The target was a DUF4252 domain-containing protein from Prevotella sp. oral taxon 376.

Target sequence: MKTVMTIATLFLWWTMPSFAQKDLQIGQAFERFGRSKGCKLVVLNDAELKGYRLRVYKALTYKRLSGEVSEYLKADRKKARKIREVVAEGRITSGYYQMPSSQKGINRYILFANETDQSGALIYIEGTLESDDILKLCYGKR

Starting nanobody, numbered sequentially: QVQLVESGGGLVQAEGSLRLSCLVSGDVPILFIMGWYRQAPGKQREFVARIIIEDFIDYADSVRGRFTISKDNSKKTLYLQMGSLQPEDTAVYYCRLNLFGDYWGQGTQVTVSS

Predicted structure:
Amino acid sequence: MKTVMTIATLFLWWTMPSFAQKDLQIGQAFERFGRSKGCKLVVLNDAELKGYRLRVYKALTYKRLSGEVSEYLKADRKKARKIREVVAEGRITSGYYQMPSSQKGINRYILFANETDQSGALIYIEGTLESDDILKLCYGKR
Amino acid sequence: QVQLVESGGGLVQAEGSLRLSCLVSGDVPILFIMGWYRQAPGKQREFVARIIIEDFIDYADSVRGRFTISKDNSKKTLYLQMGSLQPEDTAVYYCRLNLFGDYWGQGTQVTVSS
């Protein structure tokens, strides 16, 4: 009888570290820093915010990590449609990006803002909403 | 166009209180990051307090426990309640909004007499 349990050796691919994130490097920022001291991570799946349906909403607020967060964003930014960027003193201090999406009818957005003391926020939004709808989500009506 | 208009500055005695307001006008997003900064004569502008998103609040160590930042989204207004004021708090106070644009108010003078 053949040993079909060559599969026991397949489970050794545990030494195949991969980023469990999809195609976006900022996924690693959320995973790595989401439980860090001085940080707060909010994750909503299949949620409604201010009348808009969101498949995924992730918001990371951080202290003393803007440089590290920006490194993850750097690769993703190269593939983005840059809706807005703010530059101060030669540095990009905030940005609003639309990422390519392979899922029909699904749009993906990255928003970030960094403060001079290396605090800031990184937001990922995925859903059917358009880029102008993202700005309306940022209105804070109660 | 987004405009920020501060009010509530003035002259106050040491140990007194003052409440600053910042009205956001225009058809633009209310807040990703809102905050207060200040600049004393001969000094660099410095961070005082901010709100990130809805409820992540941060204070400079020099004001923690004495100042309270808050907002009222229905009025598009950011507040800074300043208590136990000291002469070292004398500065021009600026409101700031950072969301896909870096917006500053013109500032309001706060003077704390000894």

All structures and effects came from comparing computational predictions, not from measurement.

Trial 1 changed the binder from P to A at position 29 and N to D at position 98. P29 had rested on target L135 and C138, and N98 had hydrogen-bonded to target E115. The pair was predicted to hurt binding greatly, so the starting design remained the template. No reliable pose emerged, but D98 may have repelled that glutamate.

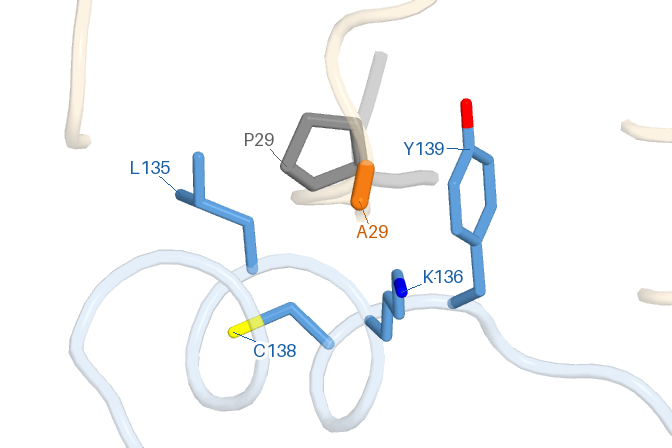
Binder P (gray) to A (orange) at position 29, overlaid on the template pose, with target L135 and C138 (blue). Here and below, any dashes link polar atoms that lie close in one sampled model; the discussion ignores those that don't recur across predictions.

Trial 2 changed F to Y at position 32, in CDR1, where the ring had contacted target A113 and I123. Following this change, predicted binding was reduced, and the template was kept. The pose was uncertain, though a hydroxyl plausibly suited this nonpolar patch poorly.

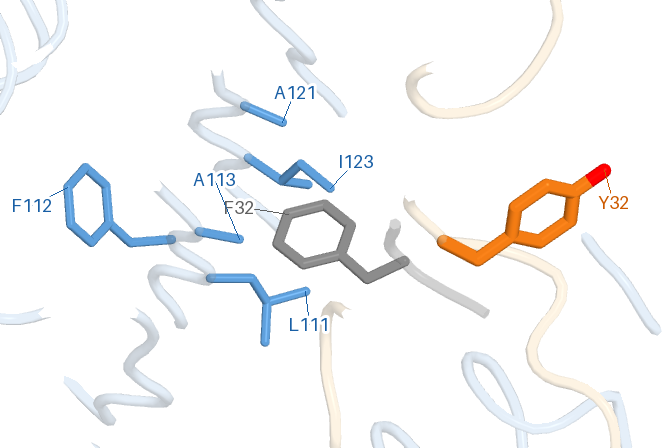
F to Y at position 32, with target A113 and I123.

Trial 3 combined D to W at position 55, L to I at 99 and G to S at 101. The original residues had, respectively, formed a salt bridge with target K40, touched C138, and grazed V86 and S94. Modelling estimated sharply diminished binding, and the changes were dropped. Without a dependable pose, the cause stayed unresolved.

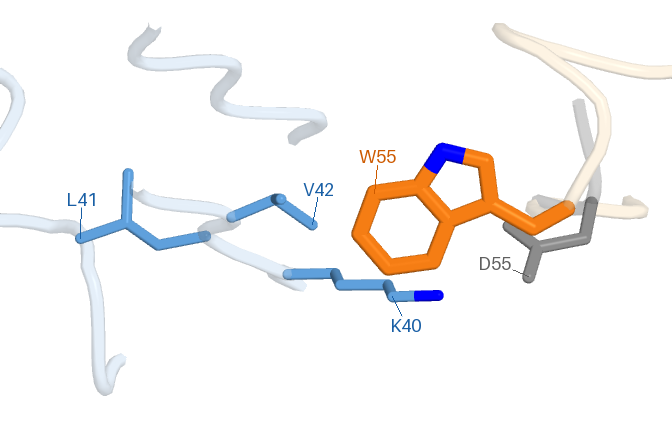
D to W at position 55, overlaid on the template pose, with target K40 and V42.

Trial 4 changed I to T at position 30, R to Y at 50 and F to R at 56. I30 had brushed target C138 and Y139, R50 had bonded with target E115, D117 and S119, and F56 had covered target K40, T61 and K63. The variant was predicted to bind far more poorly than the template, which was retained. It could not be placed reliably, but losing R50's salt bridges and adding positive charge near lysines may have contributed.

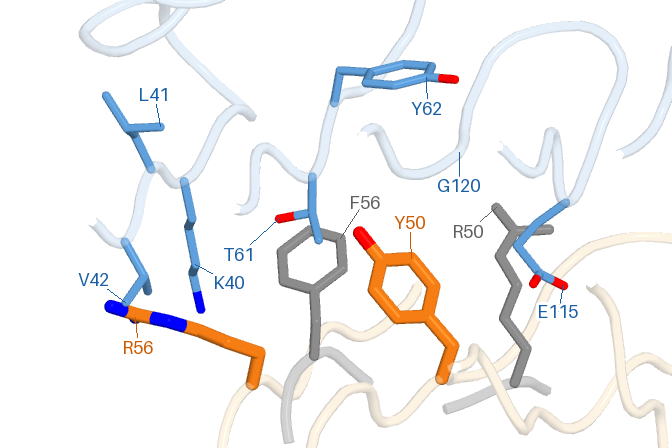
F to R at position 56 and R to Y at 50, with target K40 and E115.

Trial 5 changed F to V at position 32, I to D at 52 and F to Y at 100. F32 had touched target A113 and I123, I52 target T61 and G120, and F100 target R84, G95, Y96, L111, L135 and C138. The combination was predicted to help binding greatly and became the template. The binder shifted, leaving V32 without a steady partner, D52 against target T61 and Y100 against target Y96 and L135. Binder D55 lost its salt bridge, while E54 met target V42 and hydrogen-bonded to Y57, and binder N98 bonded to the target T93 backbone. The repositioning may explain the gain, but no single change could be credited.

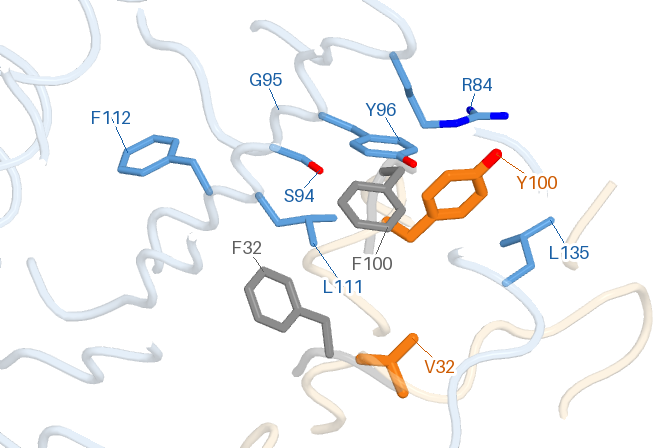
F to Y at position 100 and F to V at 32, with target Y96, L111 and L135.

Trial 6 changed P to F at position 29, G to N at 101 and D to N at 102. P29 had grazed target L135, the G101 backbone had hydrogen-bonded to target S94, and D102 had engaged target V86 and T93. Following these changes, computed binding was much reduced, and they were discarded. No pose was clear, though the CDR3 hydrogen bonds may have been disturbed.

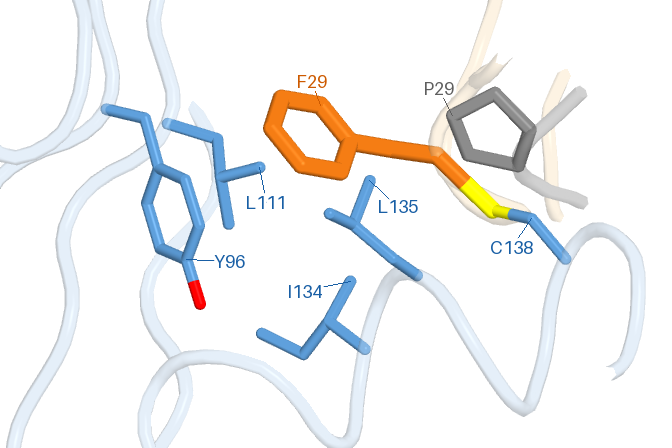
P to F at position 29, with target L135 and C138.

Trial 7 changed L to I at position 31, which had lightly touched target Y57, L111, I125 and L137. Modelling estimated essentially unchanged binding, so the template kept leucine. I31 lay against target L137 and Y139, and binder I53 gained packing, perhaps offset by the loss of R50's salt bridge to target E115.

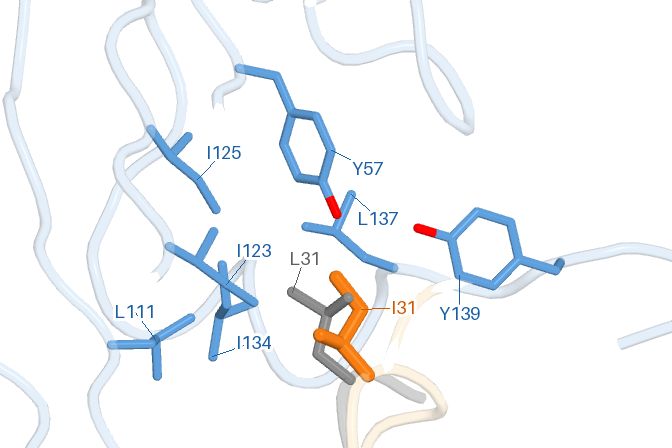
L to I at position 31, with target L137 and Y139.

Trial 8 combined I to F at position 30, G to E at 101 and Y to W at 103. I30 had contacted target L137 and C138, while G101 and Y103 had hydrogen-bonded to target S94 and R84, respectively. Relative to the template, the variant was a far poorer predicted binder and was set aside. Its placement was uncertain, though three larger side chains may have crowded the interface.

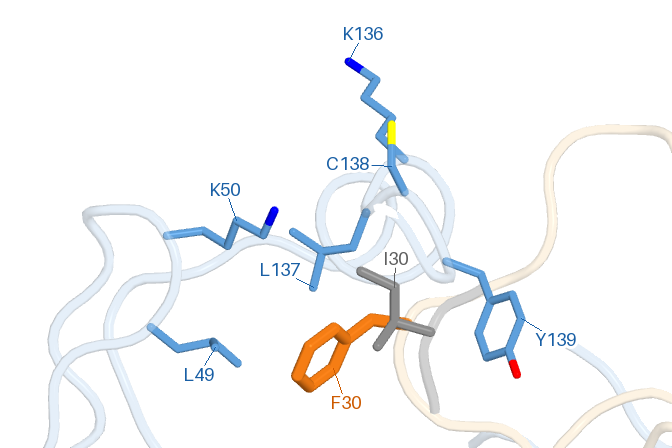
I to F at position 30, with target L137 and C138.

Trial 9 changed L to S at position 99, in CDR3. The leucine had nestled against target L111, F112, A113 and I123, its backbone bonded to S94. This change alone was predicted to hurt binding severely, and leucine stayed. No reliable pose remained, but small, polar serine probably could not cover this hydrophobic strand surface.

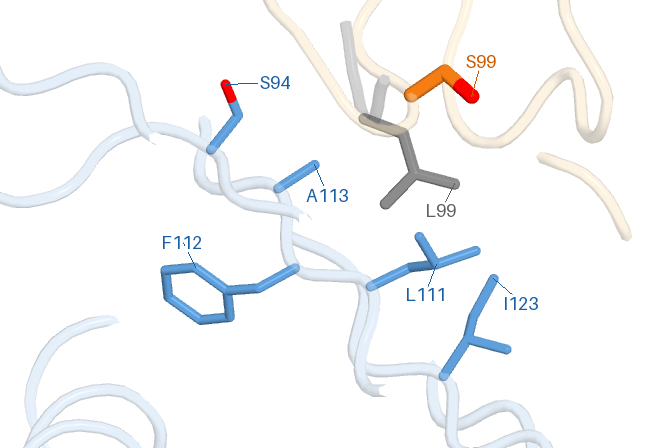
L to S at position 99, with target L111, F112, A113 and I123.

Trial 10 changed Y to L at position 100, where the ring had lain on target Y96 and L135. Following this change, predicted binding was greatly enhanced, and the variant became the template. L100 contacted target Y96, L111 and I134, suggesting that a compact aliphatic group fitted this hydrophobic site better than a phenol. In CDR1, D27 gained a salt bridge to target K141, and L31 settled onto target L111.

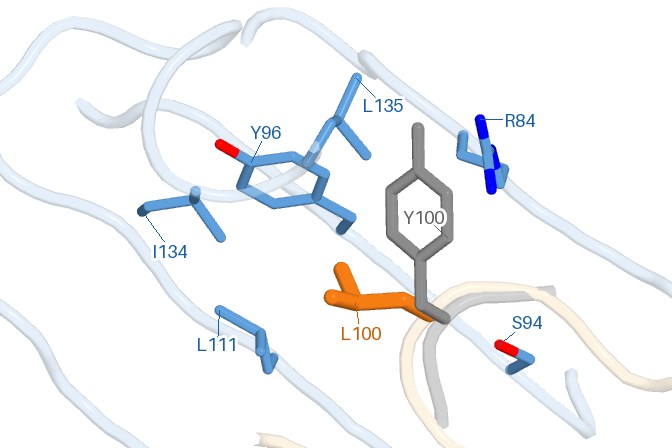
Y to L at position 100, with target Y96, L111 and I134.

Trial 11 changed V to Y at position 32 and D to S at 102. V32 had lacked a steady partner, whereas D102 had touched target V86 and hydrogen-bonded to T93. Modelling estimated strongly diminished binding, leaving the template in place. The pose was unresolved, and either added bulk or a lost hydrogen bond could have been responsible.

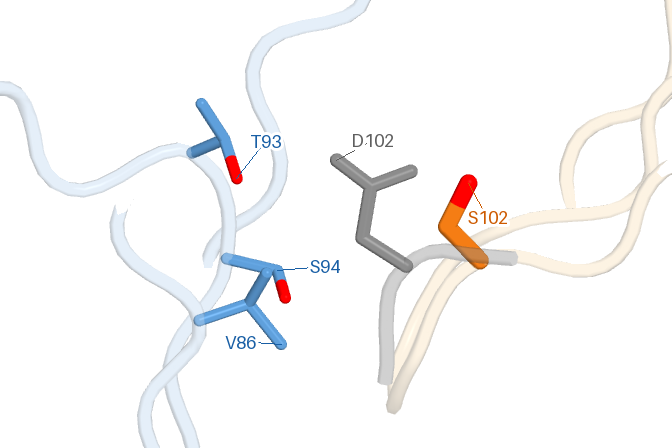
D to S at position 102, with target V86 and T93.

Trial 12 changed F to L at position 56, L to N at 99 and L to E at 100. F56 had touched target K40, and the leucines had covered the hydrophobic surface around target L111. Relative to the template, this made a much poorer predicted binder, which was discarded. No pose was dependable, but burying an amide and a carboxylate there would probably have been costly.

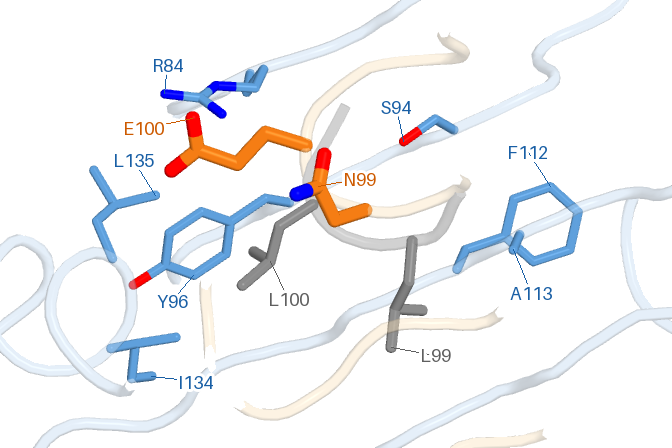
L to E at position 100 and L to N at 99, overlaid on the template pose, with target Y96, F112 and I134.

Trial 13 changed N to K at position 98, whose amide had hydrogen-bonded to target E115 and the T93 backbone. The change was predicted to hurt binding greatly and was not kept. K98 only skimmed these residues, the binder shifted, and D27 lost its salt bridge. Lysine's charge apparently could not replace the short amide's hydrogen bonds, even beside a glutamate.

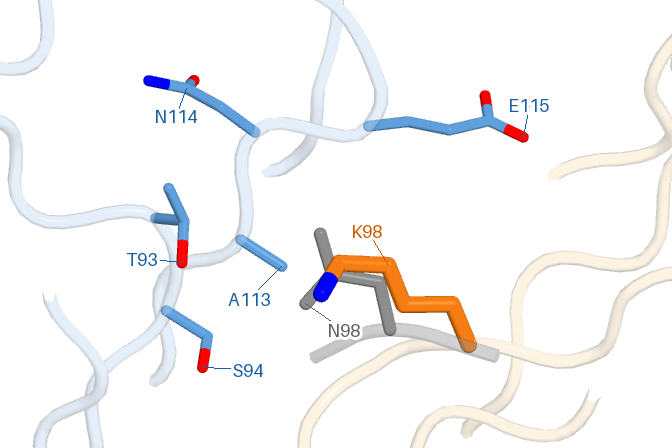
N to K at position 98, with target T93 and E115.

Trial 14 combined V to I at position 28, F to S at 56 and N to L at 98. V28 had paired backbones with target Y139, F56 had touched target K40, and N98 had bridged target T93 and E115. Following these changes, modelled binding was reduced, and the template stood. I28 and S56 made no lasting contacts, and CDR1 rearranged its backbone pairing. L98 lay against target T93, A113 and E115 without hydrogen bonds, a possible part of the cost.

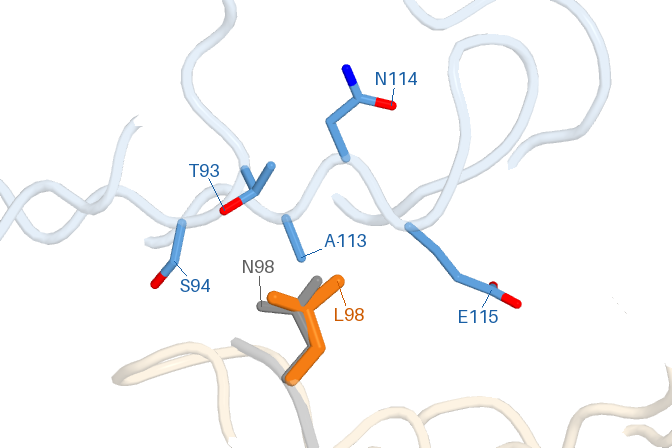
N to L at position 98, with target T93, A113 and E115.

Trial 15 changed D to L at position 27 and G to L at 101. D27 had touched target C138 and paired with K141, and G101 had bonded to target S94. Modelling estimated greatly diminished binding, and neither change was adopted. Placement was unreliable, but losing the salt bridge or glycine's backbone freedom may have mattered.

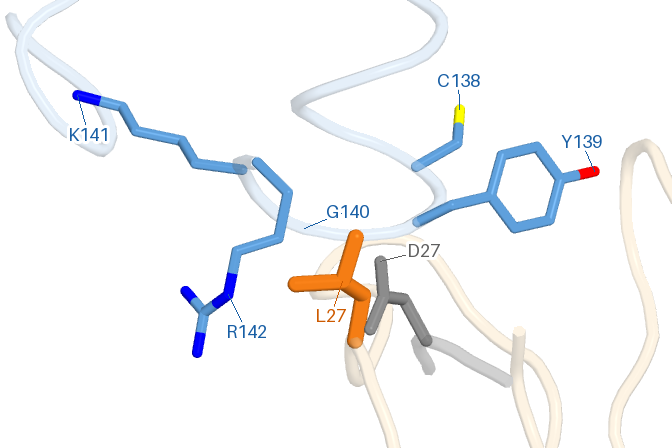
D to L at position 27, with target C138 and K141.

Trial 16 changed L to G at position 31, D to N at 55 and G to D at 101. L31 had contacted target L111, D55 had lacked a steady partner, and G101 had bonded to target S94. The variant was predicted to bind far more poorly than the template and was dropped. No pose was clear, though lost packing at 31 or strain at 101 was plausible.

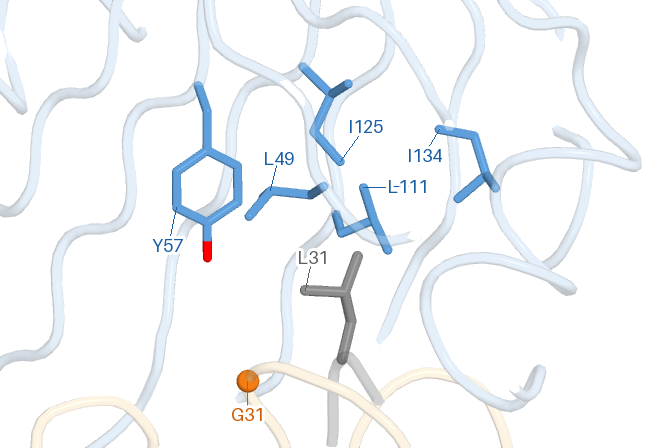
L to G at position 31, with target L111 and I125.

Trial 17 changed E to L at position 54 and F to S at 56, both in CDR2. E54 had touched target V42 and hydrogen-bonded to Y57, and F56 had leaned on target K40. The pair was predicted to hurt binding severely and was rejected. The pose was uncertain, but leucine's side chain could not accept that hydrogen bond, and serine probably offered little packing.

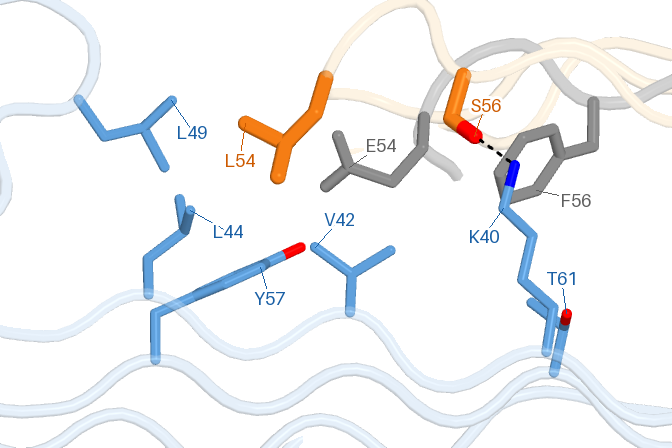
E to L at position 54 and F to S at 56, with target K40, V42 and Y57.

Trial 18 changed L to M at position 31 and D to N at 52, which had contacted target L111 and T61, respectively. Following these changes, predicted binding was enhanced, and the variant became the template. Both contacts persisted, while M31 also reached target I125 and N52 hydrogen-bonded to the target G120 backbone. Methionine's flexible reach and asparagine's donor group may each have helped, but they were not tested separately.

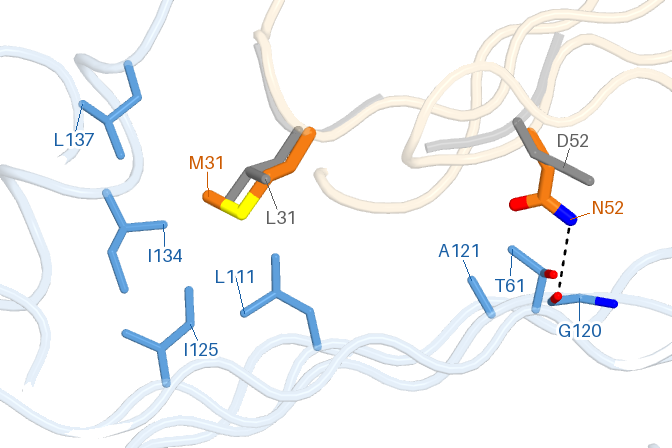
L to M at position 31 and D to N at 52, with target T61, L111, G120 and I125.

This design was the best overall, with predicted binding far above that of the start: QVQLVESGGGLVQAEGSLRLSCLVSGDVPIMVIMGWYRQAPGKQREFVARINIEDFIDYADSVRGRFTISKDNSKKTLYLQMGSLQPEDTAVYYCRLNLLGDYWGQGTQVTVSS

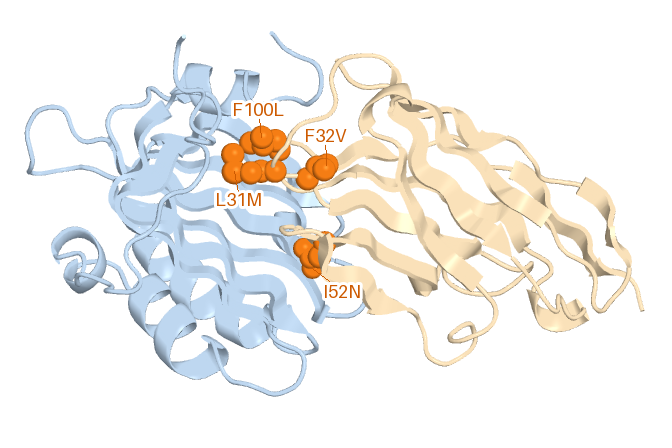
The final complex, with the target pale blue, the binder pale orange and side chains differing from the start as orange spheres.

Overall, the predictions favored a binder with leucines at positions 99 and 100 on the hydrophobic surface around target L111, and asparagine at 98 bridging target T93 and E115. Single changes supported these three choices.

Less directly, contacts and combined changes favored an acid at 27 for target K141, backbone pairing at 28 and 30 with target Y139 and L137, and a flexible hydrophobic residue at 31. In CDR2 they favored arginine at 50 for target E115 and D117, an amide at 52, glutamate at 54 and an aromatic ring at 56, and in CDR3, glycine at 101 and aspartate at 102. The predictions argued against polar residues at 99 and charged or nonpolar ones at 98, and, mostly from combined changes, against tyrosine at 32, an acid at 100 and any side chain at 101.